# Side-chain replacements in an antibody Fv designed against an immunity repressor

The target is an immunity repressor, and the sequence used here may represent a single domain of the protein. The site is a largely helical surface with adjoining loops, where hydrophobic side chains lie among acidic and basic ones.

Target sequence: MTDEPRSLQIAQRLRGFLYDEGVPAIRLAQALGLSQSKIARRMTGTVALSIDELDVIADILGIRFEWLVTGNGPRFRPTTQD

Starting antibody Fv: VH: QVQLQESGPGLVAPSQSLSITCTVSGFSLTDADINWVRQPPGKGLEWLGMIQDDGKTSYNSALKSRLSISKDNSKSQVFLKMNSLHTDDTARYYCAREVKLKLLYWGQGTTVTVSS VL: DIVLTQSPASLSASVGETVTITCRASGNVFNLVAWYQQKQGKSPQLLVYYASRLADGVPSRFSGSGSGTQYSLKINSLQPDDFGSYYCQHSKTDISTFGGGTKLEIK

Modelled complex:
């Protein structure tokens, strides 16, 4: 069996993050303008998260886009010293 | 064109109830989350509660026992009811449509004065 | 409920100055923070959402920043039209709150 598709890897990583941080998936649905069934299909990998959807998710969670997509590097964006 | 319009009683006596109607146009309440916010004269904004597209409600914890939010999707109306009024409930009351977790569209507000 | 504490409560500044308004949350709100401007006698208007994104039509001299429990609204090159009140709001949960507000007066 080859590695899972990128979209499923992203979905699994996102689900793990939401669980660990206590953020309900419904908050992402509301931010993306999606119904509960549509967000559920993305979280299971049935429908791929679009690049624009990933950008919004990364912004609202304060996580790095590269980490969300690839799993590489630190999860969180650096905090500025200002 | 998205619009929200609040309509309320103006003057209400203490201990009575407040009812305000938010009439909306340019969108369907089955696809929208509506928030209620008030502002006492010269003071800041206070979030009161919301009703989601599916009818689920959430309320400001300090006011929850006195608040009720409901809607009629077919009439494009959202209702705020507040019981046991105090003079401190004197404020401008707004309804606002939440779009993707932000209050993008606001009504003009309606002033309610609670006075004996 | 998560409490948002804004500072300062009021400030006066001259046209052309840069000002910063802060919003501190009692718990992590992630970047689910919005900023509103309210001019006297008017309804609030959205300026910033998701902590740092500008709403449509908002001049680029406004900017939002922050993470976790600390958020800021910055206004560069202050204009006469910028006086009024500013409020932060979180939407991390289905129970939202506003900050106490900041009144900005232009000298």

Residues are numbered sequentially along each chain rather than by an antibody convention. All structures, and all judgments of whether a change strengthens, weakens or preserves binding, are computed rather than measured. Each candidate is made from the baseline, the best design up to that point, and is compared with it.

## Starting contacts of CDR-H3 and the light-chain loops

Introduced into the starting design, heavy-chain Lys100→Thr + light-chain Thr93→Asn produces a predicted loss in binding. In the baseline, Lys100 of CDR-H3 rests against target Ala31, and the backbone of Thr93 in CDR-L3 hydrogen-bonds to target Arg27. The candidate cannot be placed reliably on the target, so its contacts are unknown. A short, branched threonine may fail to reach Ala31, or asparagine may alter the light-chain loop, but the two effects cannot be separated.

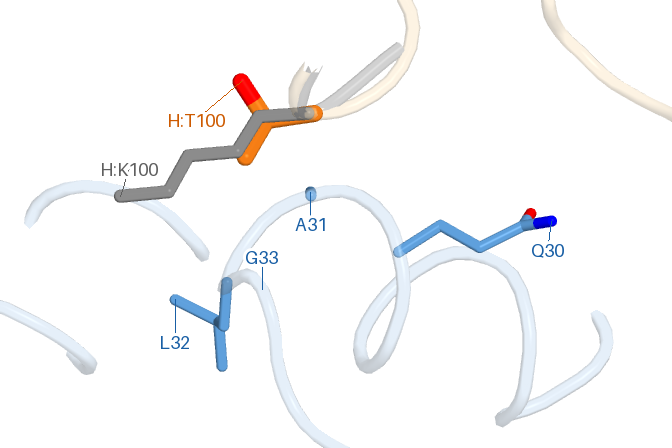
Heavy-chain Lys100→Thr is overlaid on the earlier design's pose near target Gln30, Ala31, Leu32 and Gly33, with the old side chain in gray, the new one in orange and target residues in blue. Only one of the repeated predictions is pictured each time, with dashes for its possible hydrogen bonds; the discussion ignores those that don't recur across predictions.

With light-chain Phe30→Asp, computed binding deteriorates relative to the baseline. This CDR-L1 phenylalanine lies against target Phe17, Glu21, Val23 and Leu61, a mostly hydrophobic patch. No dependable complex emerges with aspartate, which probably covers the patch poorly and brings a negative charge close to Glu21.

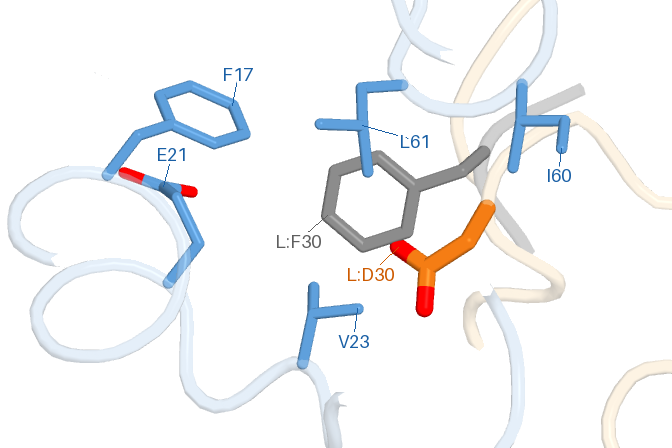
Light-chain Phe30→Asp is shown with target Phe17, Glu21, Val23, Ile60 and Leu61.

Light-chain Phe30→His + Leu32→Ser probably impairs binding, according to the prediction. The pair changes both the ring on the hydrophobic patch and the CDR-L1 leucine that touches target Ile60, and the resulting binding geometry is uncertain. Both new side chains are more polar, so lost hydrophobic contact is a plausible cause, although the share of each is unknown.

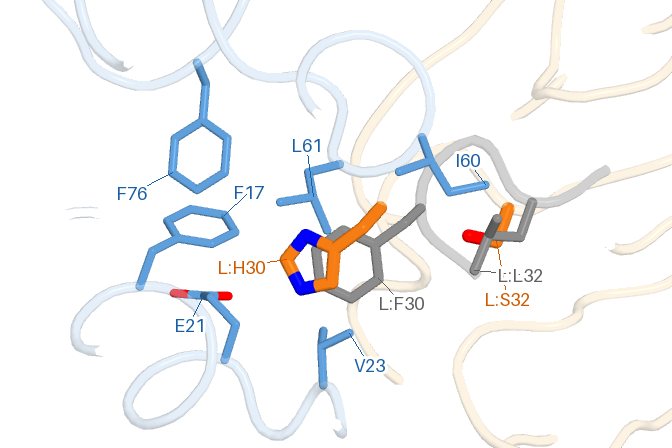
Light-chain Phe30→His + Leu32→Ser is shown with target Phe17, Glu21, Val23, Ile60, Leu61 and Phe76.

Light-chain Thr93→Ala leaves the modelled hold on the target looser than that of the baseline. Threonine bonds to target Arg27 through its backbone, which alanine also has, and the candidate has no reliable placement, so the contacts do not explain the loss. The branched side chain may help keep CDR-L3 in a shape that presents this backbone.

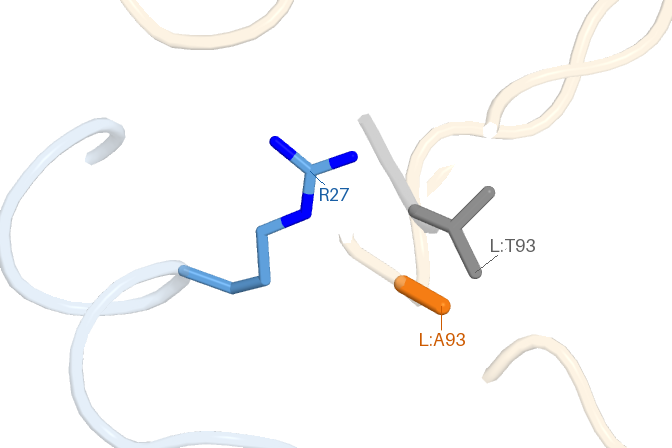
Light-chain Thr93→Ala appears beside target Arg27.

Evaluating light-chain Arg53→Phe suggests poorer predicted binding. Arg53, in CDR-L2, forms salt bridges with target Asp55 and Asp59. The phenylalanine candidate yields no trustworthy complex, and a ring with neither charge nor hydrogen-bonding groups is presumably a poor partner for these carboxylates. The starting design remains the baseline.

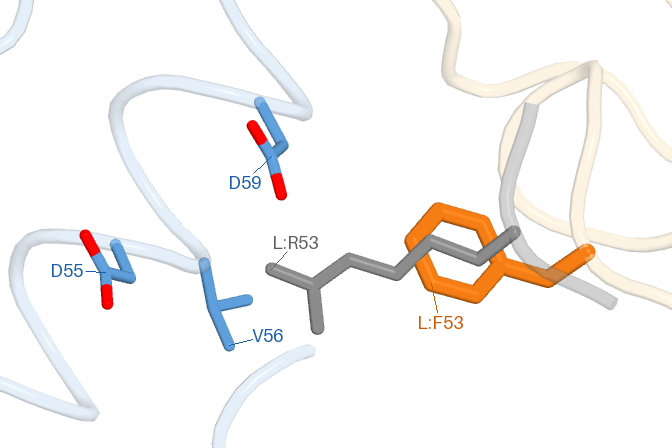
Light-chain Arg53→Phe is shown with target Asp55, Val56 and Asp59.

## CDR-L3 and the heavy-chain loops

Placed in the baseline, light-chain Ile95→Glu produces a predicted gain in binding. Neither residue makes a steady target contact from this CDR-L3 position. Elsewhere, however, light-chain Asp94 gains a salt bridge with target Arg27, and light-chain Tyr50 settles against target Ala31. The benefit therefore appears indirect, perhaps arising from a shift in loop conformation. Glu95 is carried forward.

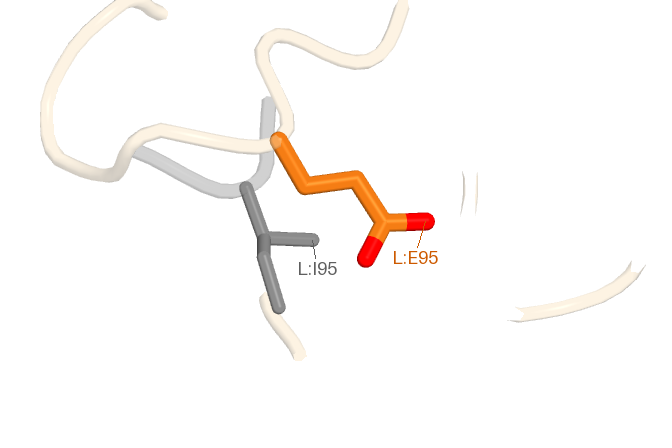
Light-chain Ile95→Glu is shown with no target residue near enough to be drawn.

For light-chain Lys92→Phe, computed binding improves on the new baseline. Both residues hydrogen-bond to target Arg27 through the CDR-L3 backbone, but phenylalanine also lies against target Pro24. Aromatic rings pair well with proline, and removing a positive charge near Arg27 may also help. Phe92 is retained.

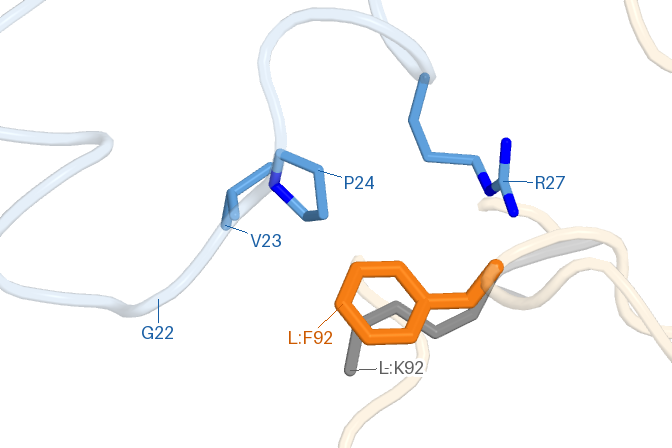
Light-chain Lys92→Phe is shown with target Gly22, Val23, Pro24 and Arg27.

Heavy-chain Asp33→Asn + Lys100→Gln probably improves modelled binding. Gln100 keeps the contacts that lysine now makes with target Ala31, Leu32 and Gly33, and adds a hydrogen bond to the Ala31 backbone. Position 33, in CDR-H1, has no steady target contact before or after. The new bond is the visible difference, but this candidate alone cannot show which replacement is responsible. Both enter the baseline.

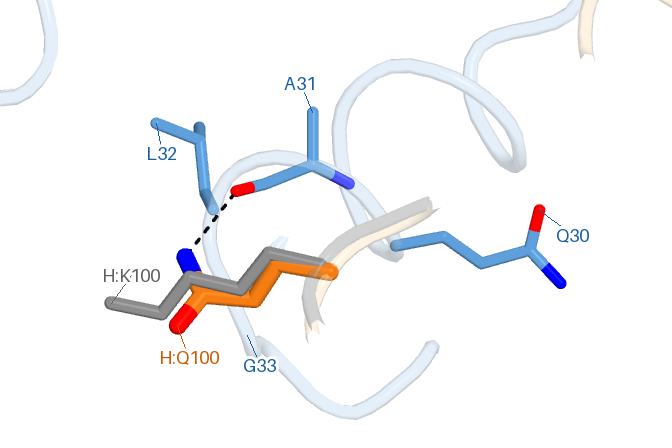
Heavy-chain Lys100→Gln is shown with target Gln30, Ala31, Leu32 and Gly33.

## CDR-L1 and CDR-H3 along the target helices

Light-chain Leu32→Ile is expected to leave the hold on the target looser. Both isomers touch target Arg27 and Ile60, so the contacts offer no explanation. Isoleucine branches closer to the backbone and may fit the same space less comfortably. Leucine stays.

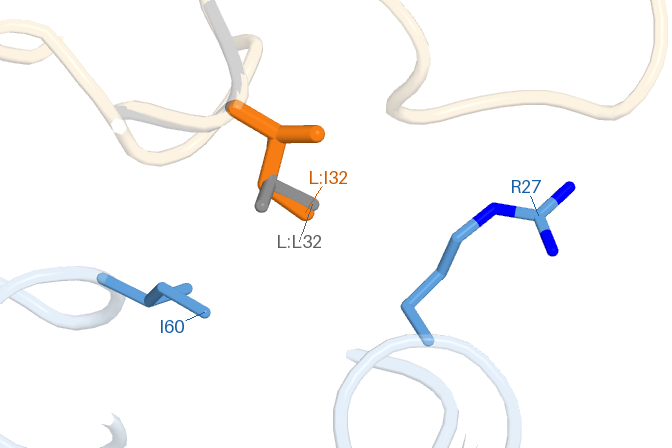
Light-chain Leu32→Ile appears with target Arg27 and Ile60.

The calculation for light-chain Asn31→Ser suggests much poorer binding. In the baseline, this CDR-L1 asparagine hydrogen-bonds to the backbone of target Asp59 and Ile60. Serine still touches Ile60 but makes neither bond. Its shorter side chain probably cannot reach the backbone groups that the amide engages near the end of the helix, and asparagine is kept.

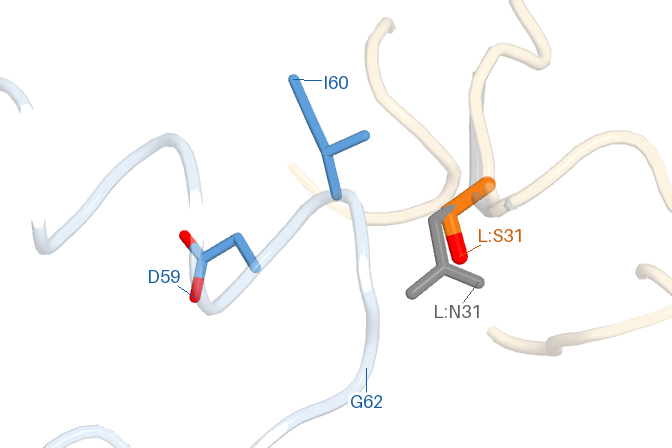
Light-chain Asn31→Ser is shown with target Asp59, Ile60 and Gly62.

Introduced into the baseline, heavy-chain Leu101→Gly produces a large predicted loss in binding. This CDR-H3 leucine sits against target Arg27, Gln30 and Ala31, on one face of a helix, and without it the antibody cannot be positioned with confidence. Glycine has no side chain to cover that surface and may also make the loop more flexible. The replacement is discarded.

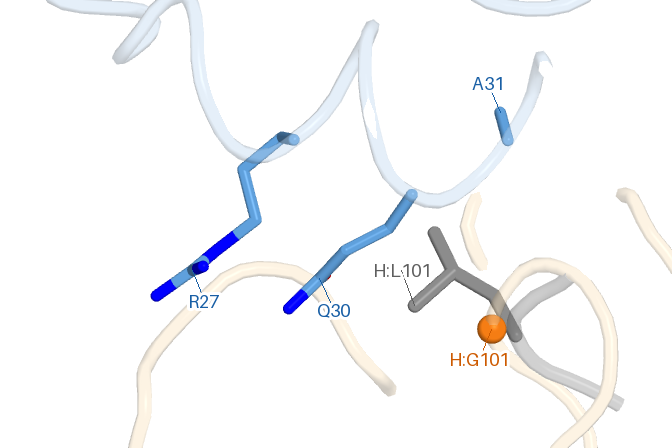
Heavy-chain Leu101→Gly is shown with target Arg27, Gln30 and Ala31.

With heavy-chain Gln100→Lys, computed binding persists essentially unchanged. The restored lysine contacts target Ala31, Leu32 and Gly33 but lacks the hydrogen bond to Ala31, which therefore seems to add little. Because this candidate still carries heavy-chain Asn33, it points to Asp33→Asn as the likelier source of the earlier paired gain, for reasons the contacts do not reveal. The baseline keeps Gln100.

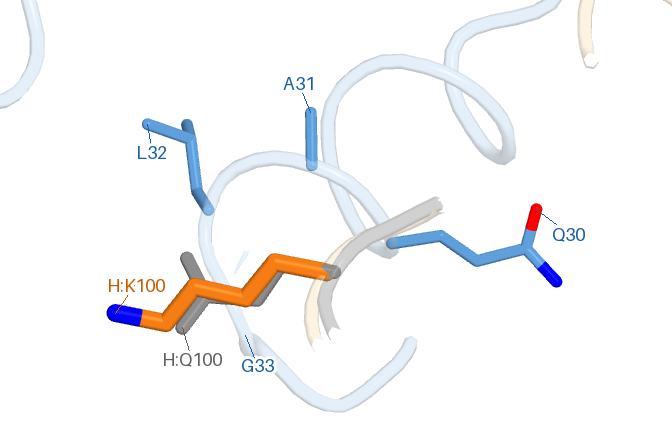
Heavy-chain Gln100→Lys appears with target Gln30, Ala31, Leu32 and Gly33.

## CDR-L3 and CDR-L2

Light-chain Phe92→Tyr probably impairs modelled binding. The baseline phenylalanine touches both Val23 and Pro24 of the target. Tyrosine keeps the Pro24 contact and the backbone bond to target Arg27, and adds a hydrogen bond to the backbone of target Gly22, but it loses Val23. Satisfying the hydroxyl may draw the ring away from a more useful hydrophobic contact. Phe92 remains.

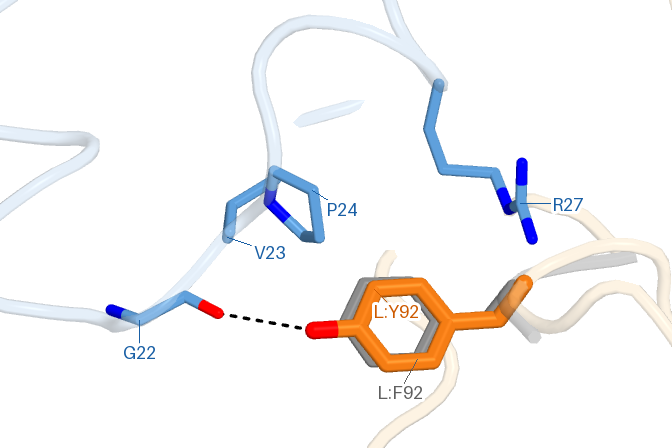
Light-chain Phe92→Tyr is shown with target Gly22, Val23, Pro24 and Arg27.

Light-chain Arg53→Tyr + Asp94→Glu leaves the predicted hold on the target tighter. In the baseline, Arg53 touches target Val56 and forms a salt bridge with target Asp59, whereas Tyr53 lies against Asp59 and hydrogen-bonds to it. In CDR-L3, the salt bridge from Asp94 to target Arg27 gives way to a marginal contact by Glu94. The tyrosine hydroxyl may supply the polar partner that phenylalanine lacked at position 53. Even so, the contacts do not readily explain a gain that costs two salt bridges, and neither replacement can be credited alone. Both are carried forward.

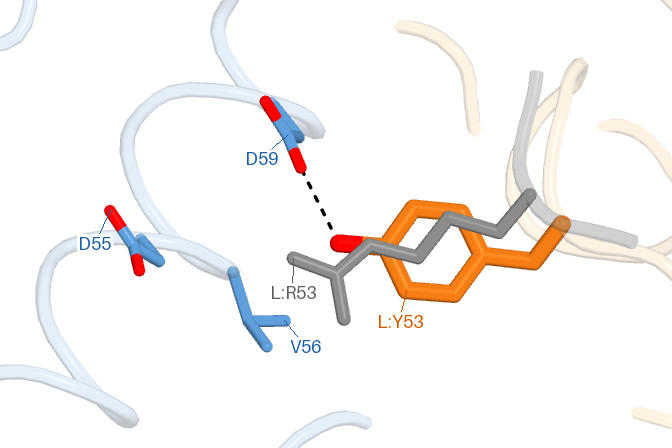
Light-chain Arg53→Tyr is shown with target Asp55, Val56 and Asp59.

Evaluating light-chain Phe92→Leu suggests poorer computed binding. Leucine still touches target Val23 and Pro24, but the backbone bond to target Arg27 disappears. Light-chain Tyr50 and Tyr53 also lose their packing against target Val56 and Asp59, respectively. Meanwhile, heavy-chain Gln52 gains a hydrogen bond to target Gln30, and heavy-chain Glu98 gains a salt bridge with Arg27. The smaller side chain may let the interface shift in a way that the new polar contacts do not offset. Phenylalanine is kept.

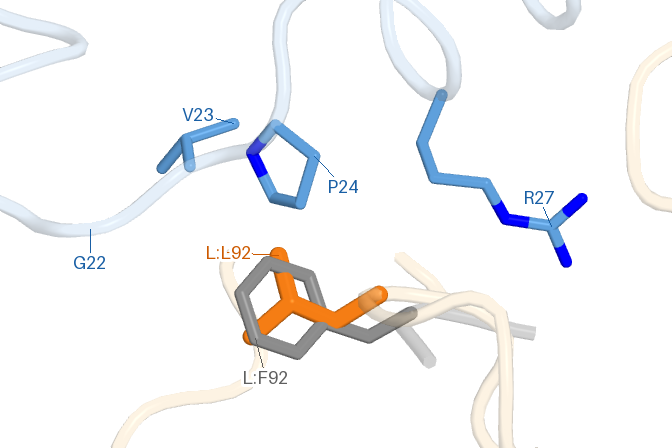
Light-chain Phe92→Leu appears with target Gly22, Val23, Pro24 and Arg27.

Placed in the baseline, light-chain Tyr50→Trp produces little net change in predicted binding. Both rings contact target Ala31, Val56 and Ile60 from CDR-L2, but only tyrosine hydrogen-bonds to the Ala31 backbone. That bond may be dispensable, or the larger ring may compensate for it. Tyr50 stays.

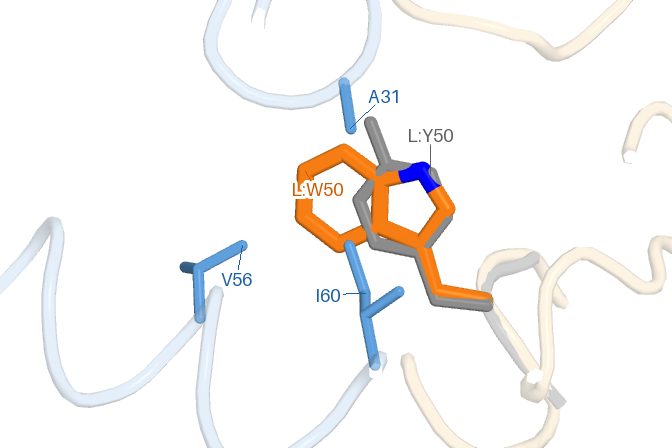
Light-chain Tyr50→Trp is shown with target Ala31, Val56 and Ile60.

## The whole interface

The best design carries heavy-chain Asp33→Asn + Lys100→Gln and light-chain Arg53→Tyr + Lys92→Phe + Asp94→Glu + Ile95→Glu. It is predicted to bind far better than the starting design, and its interface is modelled with confidence.

Final sequence: VH: QVQLQESGPGLVAPSQSLSITCTVSGFSLTDANINWVRQPPGKGLEWLGMIQDDGKTSYNSALKSRLSISKDNSKSQVFLKMNSLHTDDTARYYCAREVQLKLLYWGQGTTVTVSS VL: DIVLTQSPASLSASVGETVTITCRASGNVFNLVAWYQQKQGKSPQLLVYYASYLADGVPSRFSGSGSGTQYSLKINSLQPDDFGSYYCQHSFTEESTFGGGTKLEIK

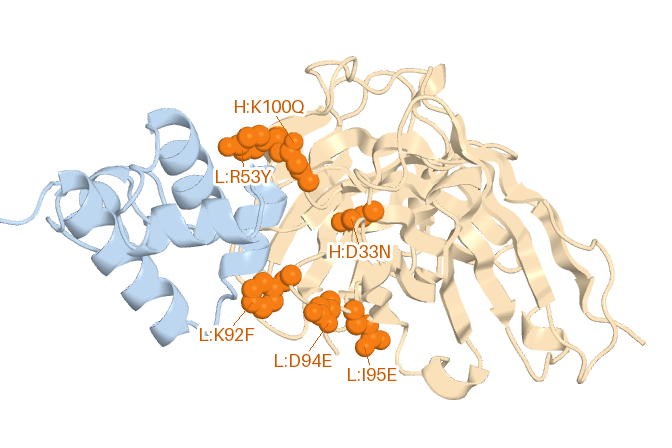
The whole final complex is shown with the target in pale blue, the antibody in pale orange and side chains that differ from the start as orange spheres.

The predictions favor a binder that covers the target's nonpolar surfaces and hydrogen-bonds to its backbone at Asp59 and Ile60. Light-chain Asn31 supplies those bonds, and heavy-chain Leu101 covers the helix face at target Arg27, Gln30 and Ala31. Shortening either gives the largest predicted losses. Light-chain position 30 favors a nonpolar ring over an acid, position 32 favors leucine even over its isomer, and position 92 favors phenylalanine over both tyrosine and leucine. The backbone of light-chain residues 91 to 93 engages target Arg27, and Thr93 is best left in place.

Other positions allow more choice. Light-chain position 50 accepts tyrosine or tryptophan, and heavy-chain position 100 accepts glutamine or lysine. Light-chain position 53 appears to need a hydrogen-bond donor for target Asp59, with tyrosine favored in combination with light-chain Glu94 and phenylalanine to be avoided. Light-chain Glu95 and, by inference, heavy-chain Asn33 help without steadily touching the target. An added hydrogen bond or salt bridge does not ensure better predicted binding at this site, particularly when it comes at the expense of existing packing.